Side-chain substitutions in a minibinder against a Bursaphelenchus RING-type protein

The target is a RING-type domain-containing protein from Bursaphelenchus, or possibly one domain of it: MADNDLTESISLAESINVDKLLQKLECPVCFQLCSPPFFQCKNGHILCNCCLDNVKNCPLCRQPHGVSRSRALEEMVEMFQFPCAYKAQGCSAVMKFSEKGQHDETCAYQNVEVHKIEELVDNALENQNSKGVPVKLLFRRQPGKVPVVFIPYFAEKTLNHMKINKFLIDDTQAVSYLYALVRSRLKIKKNEAIFLMVGGTNLVLQSVPIGALYQTMQADNGILYVTYCSQPTFG

The starting design is a 76-residue minibinder: MSYRIAKIVVKFKGLKIEINIIKKSSDGDKVTYDAWIVLSGEDDEDDGVEYPFNNYSSLEEIIEEIRRLLREILSQ

The site has a helical side and a strand side. On the first, the binder's helix and first two strands cover the target's I117, V121 and L125. On the second, the binder's fourth strand pairs with the backbone of target K166 and L168, near Y177 and R185. Target V135, L138 and F139 offer further nonpolar surface. Every residue cited with a number above 76 belongs to the target, and the rest to the binder. All structures and binding effects described here are computed estimates, and none has been tested by experiment.

1. The variant combining F12Y in the first strand with I73L and L74I in the helix underperforms the starting design in silico. Y12 keeps the contact with target L125 and adds hydrogen bonds to its backbone and to S130, while L73 stays on L138. I74 trades Q128 for A124, and S75 loses its backbone hydrogen bond to Q128. The contacts do not single out a cause.

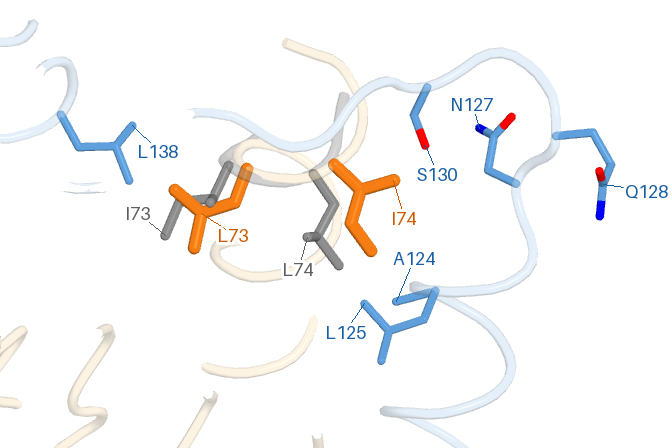
L74I and I73L near target A124, L125, Q128 and L138, with old side chains gray, new ones orange and target residues blue, as in all close-ups. Throughout, dashed lines are the polar contacts of just the one model drawn; some don't hold up in repeat predictions, and the text doesn't count them.

2. Together, K13L in a loop and V49L and Y51G in the fourth strand are predicted to be very harmful, and the variant cannot be placed reliably on the target. Originally, K13 hydrogen-bonds to the backbone of target S130, V49 nestles among V135, F139, K166 and L168, and Y51 lies against K145 and L168. Glycine removes that ring and tends to destabilize strands, but its share of the damage is unknown.

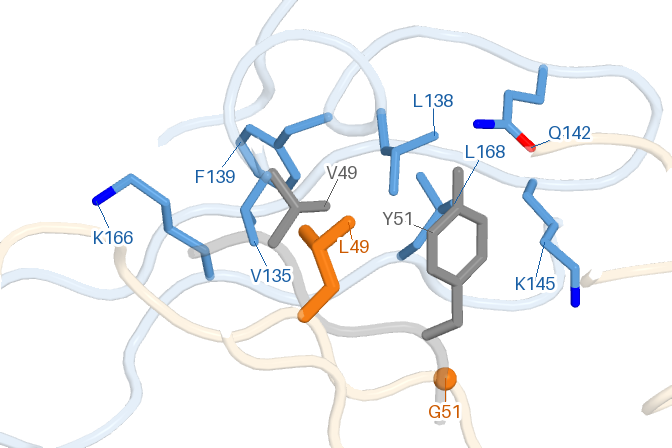
V49L and Y51G near target V135, F139, K145, K166 and L168.

3. S40T, in the third strand, is predicted to be harmless but brings no gain. Serine and threonine both merely graze target V135, so the added methyl group apparently finds little to cover. The S75 hydrogen bond to Q128 disappears without evident cost.

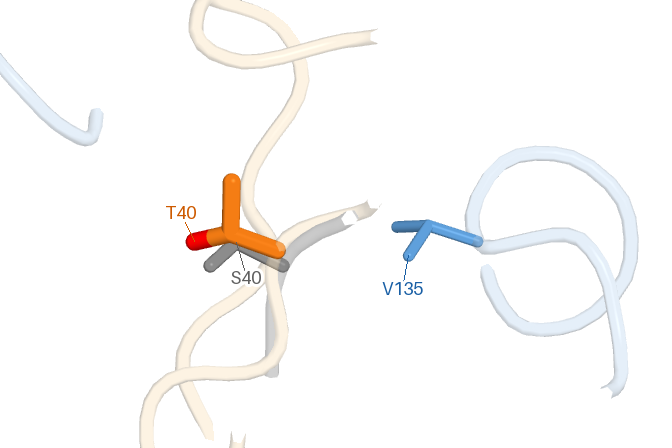
S40T beside target V135.

4. With P52Y in the fourth strand, the variant ranks far worse. Proline rests against target F167 and Y177, whereas the tyrosine variant has no dependable pose. The large ring may not fit beside the paired strands, although no modeled contacts are available to confirm this.

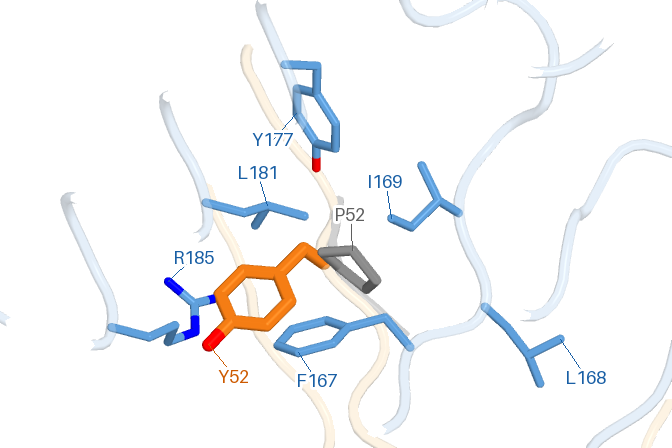
P52Y near target F167, Y177 and L181, with the variant laid onto the earlier design's pose.

5. V10E, in the first strand, leaves the ranking about the same. Valine touches target V121, while glutamate finds no stable partner, and L59 also loses contact with E113. Since a charged replacement is tolerated, the valine's nonpolar contact seems to contribute little.

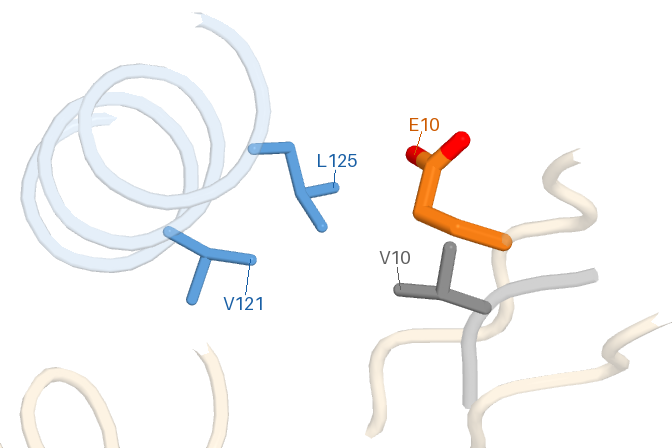
V10E near target V121 and L125.

6. The variant with A6Q in the first strand, P52K in the fourth and L70V in the helix is predicted to bind far worse. Position 6 moves from skimming target V114 and I117 to skimming Q110 and N111, and V70 stays on V121. K52 gains backbone hydrogen bonds to K145 and L168, but gives up Y177 and brings a positive charge close to R185. Repulsion is a plausible cause, though the other substitutions may contribute.

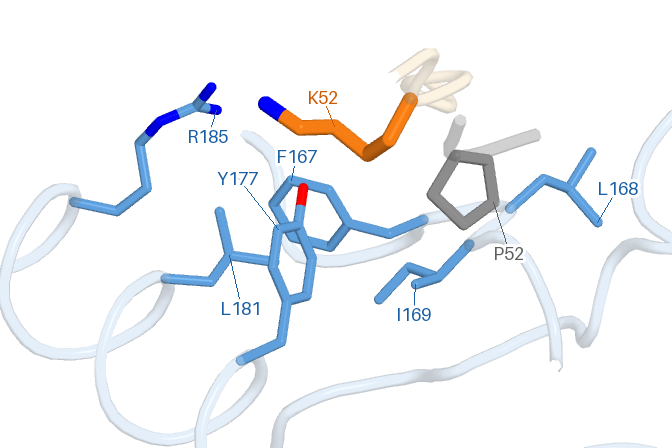
P52K near target F167, L168, I169 and R185.

7. A6I in the first strand, L39F in the third and P52H in the fourth together outperform the starting design in silico. I6 now lies against target E113 and I117, and F39 against L138, where the smaller residues made only glancing contact. H52 keeps F167 and Y177, reaches L181, and hydrogen-bonds to Y177. Its backbone also bonds to K145 and to L168, suiting a strand edge better than proline, which has no amide hydrogen to donate. Credit cannot be divided among the substitutions, and all three are carried forward in the best design so far.

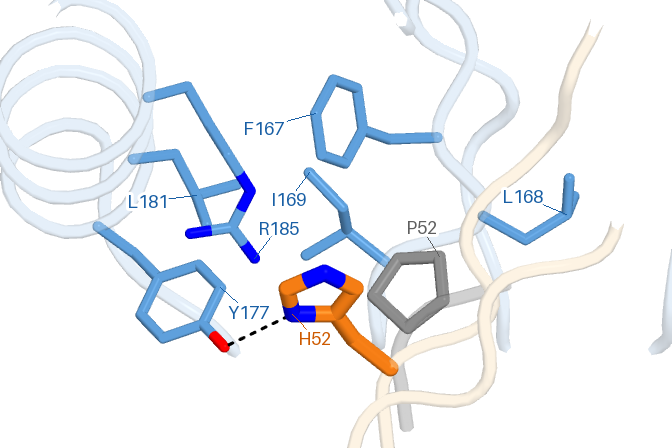
P52H near target F167, L168, Y177 and L181.

8. V49N, in the fourth strand, is predicted to be very harmful relative to the best design so far. Valine contacts target L138, F139 and K166. Asparagine retains F139 and K166 but loses L138, and H52 no longer lies against the ring of Y177. A polar amide is probably a poor match for this largely nonpolar patch, and asparagine also favors strands less than valine does.

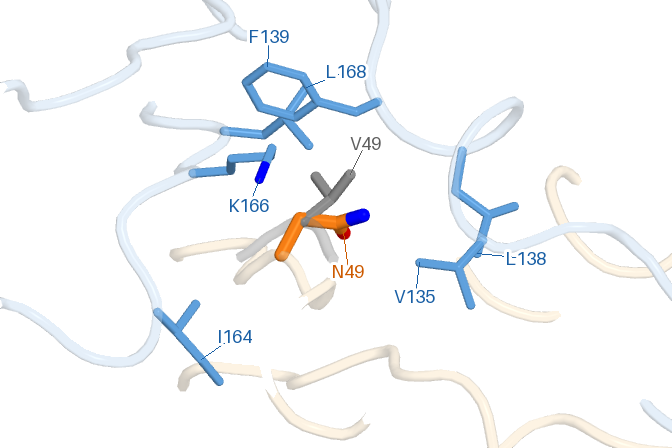
V49N near target L138, F139 and K166.

9. L15K, in the second strand, ranks worse. Leucine sits against target L138, whereas lysine only brushes G132 and V133. The binder shifts, separating R4 from Y86, I6 from E113 and the K13 side chain from S130. The leucine likely helps to seat the binder through a nonpolar contact that a charged side chain cannot readily replace.

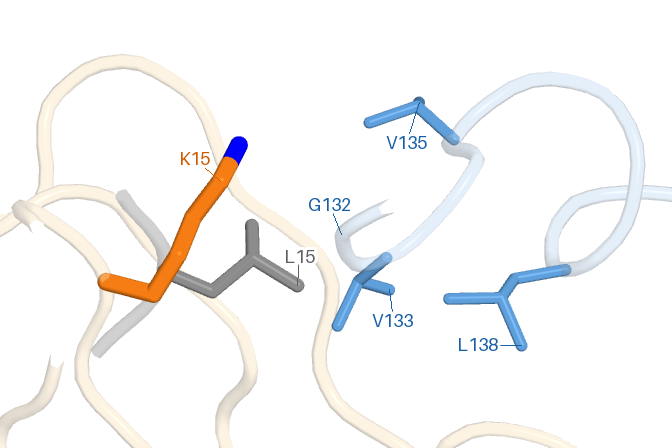
L15K near target G132, V133 and L138.

10. With I8V in the first strand, the variant is predicted to bind better. Valine touches the same target residues as isoleucine, V114, I117 and E118, and R4 gains a salt bridge to E113. The shorter side chain may let the strand settle more comfortably against the target helix, although the contacts do not establish this. V8 joins the best design so far.

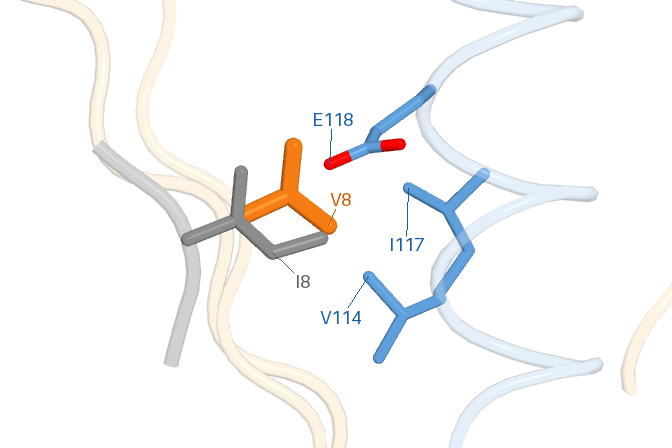
I8V against target V114, I117 and E118.

11. G48K, in the loop before the fourth strand, underperforms in silico. Glycine lies at the fringe of target V135, I164 and K166, and lysine makes fuller contact with I164. Nearby V38, V49 and Y51 gain contacts too, but the R4 salt bridge and the contact of L70 with V121 are lost. The loop may need glycine's flexibility, with local gains coming at the expense of the helical side.

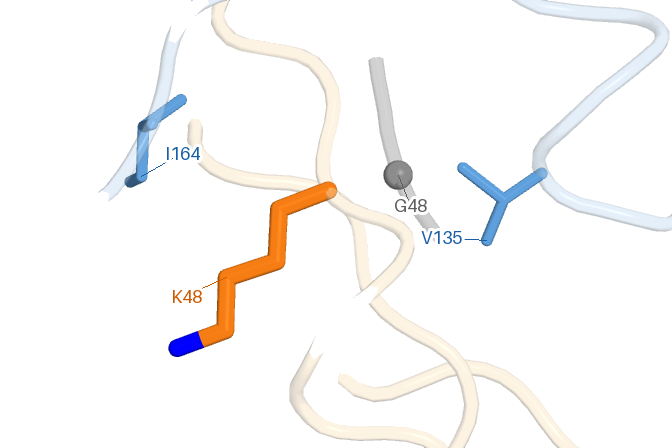
G48K near target V135 and I164.

12. Tested alone, the helix substitution I73L is predicted to be neutral, and it is not kept. The side chain moves from target L138 to R140. R67 gains contact with L120 and L74 with L125, while D47 loses its salt bridge to K166. The result suggests that F12Y or L74I mattered more in the first variant, although the background differs.

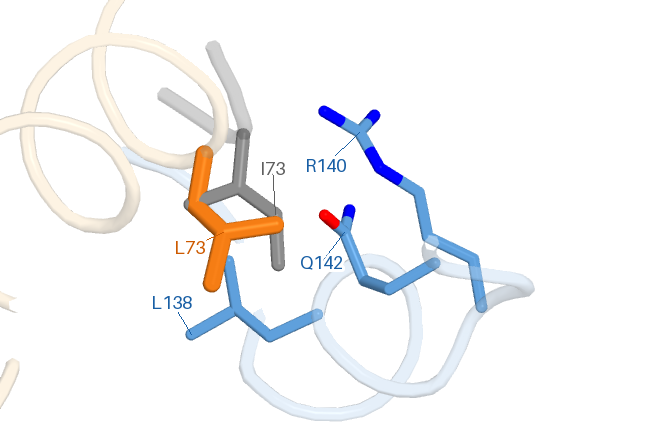
I73L near target L138 and R140.

13. V10E, now made in the best design so far, again ranks about the same. The glutamate gives up target V121 and approaches the like-charged E118. The R4 salt bridge and the contact of V8 with I117 are lost, while K13 and L15 pick up V133. These changes may offset one another, but they also suggest that the R4 salt bridge is not essential.

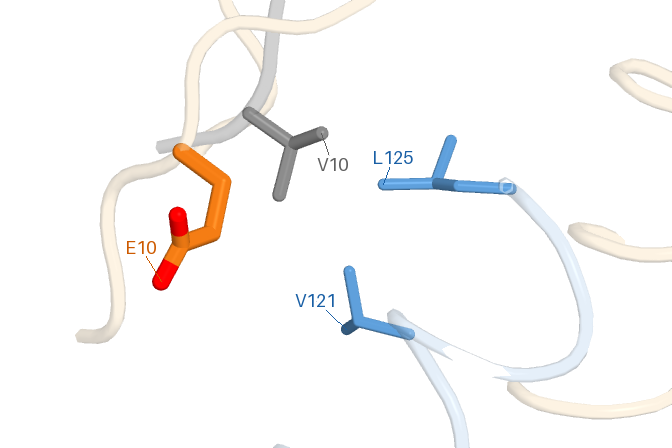
V10E near target V121 and L125.

14. The combination of G41Q in the third strand, E50R in the fourth and L74V in the helix is predicted to bind worse. Q41 reaches target V135, and V74 touches L125 and Q128 but lacks the backbone hydrogen bond to S130. R50 preserves the strand pairing with K166 and L168, yet replaces the salt bridge to R185 with a meeting of like charges. That reversal is a likely liability, though it is not isolated here.

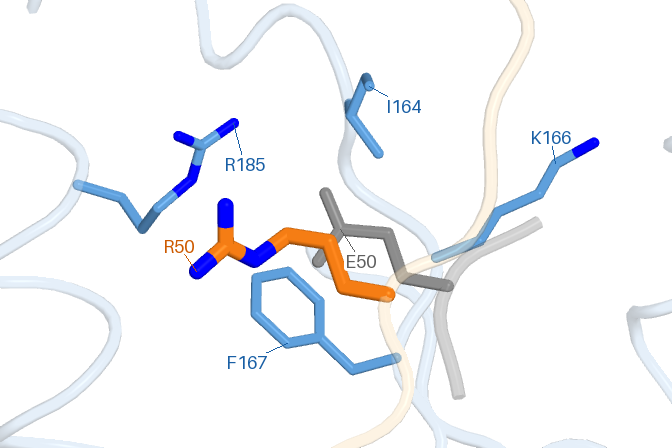
E50R near target I164, K166, F167 and R185.

15. E50I alone ranks far worse. Isoleucine maintains the backbone pairing and the contact with target F167, and adds I164, but it cannot form a salt bridge with R185. The bridges from R4 to E113 and from D47 to K166 also disappear. Extra nonpolar contact seems a poor exchange for the acid, although charge alone does not explain why the loss exceeds that of the arginine variant.

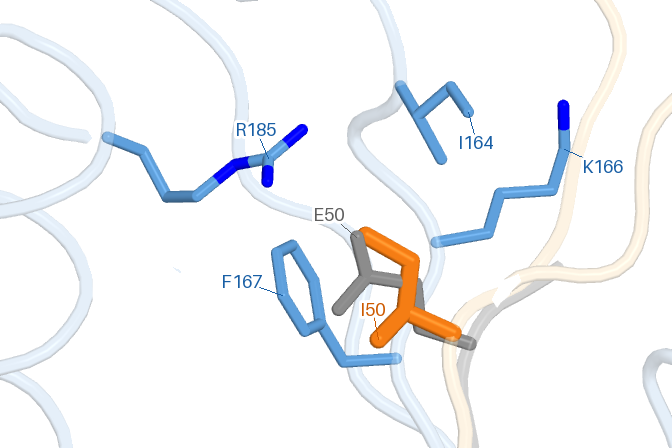
E50I near target I164, K166, F167 and R185.

16. F39E in the third strand, with H52R and F53M in the fourth, is predicted to be very harmful. The binder shifts, E39 leaves target L138 for K136 and L137, and L15 loses L138 as well. M53 only skims K145, against which phenylalanine rested. R52 retains the hydrogen bonds of histidine, but loses L181 and places a positive charge near R185, as K52 did. Any of these changes could contribute.

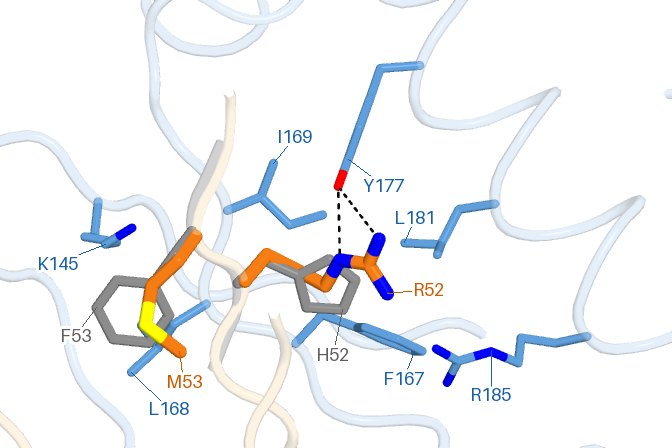
H52R and F53M near target K145, F167, Y177, L181 and R185, with the old binder laid onto the new pose.

The best design overall is the tenth variant, which carries A6I, I8V, L39F and P52H. It ranks far better than the starting design, and its interface is predicted with confidence: MSYRIIKVVVKFKGLKIEINIIKKSSDGDKVTYDAWIVFSGEDDEDDGVEYHFNNYSSLEEIIEEIRRLLREILSQ

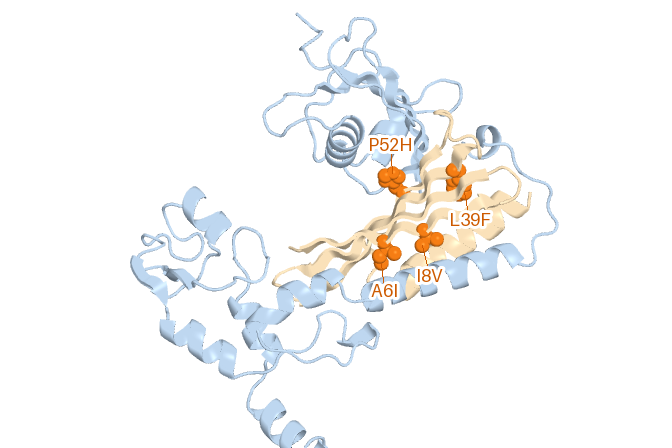
The final complex, with the target pale blue, the binder pale orange and side chains that differ from the start shown as orange spheres.

On the strand side of this target, the predictions favor backbone pairing with K166 and L168, supported by a small nonpolar valine at binder position 49 against F139 and a glutamate at 50 facing R185. At 52 they favor histidine, which fits against F167 and L181 and hydrogen-bonds to Y177, although it was introduced only alongside other substitutions. Around target L138 they favor nonpolar cover from L15 and probably F39. Along the target helix bearing V114 and I117, valine is preferred to isoleucine at 8, and isoleucine appears to suit 6. Positions 10, 40 and 73 tolerate the replacements tried.

The predictions disfavor asparagine at 49, isoleucine at 50, tyrosine at 52 and lysine at 15 or 48. Every variant that brings a positive charge close to target R185 also ranks worse, though each carries other changes. Overall, the models favor side chains matched to the size and charge of their surroundings over those that simply add contacts.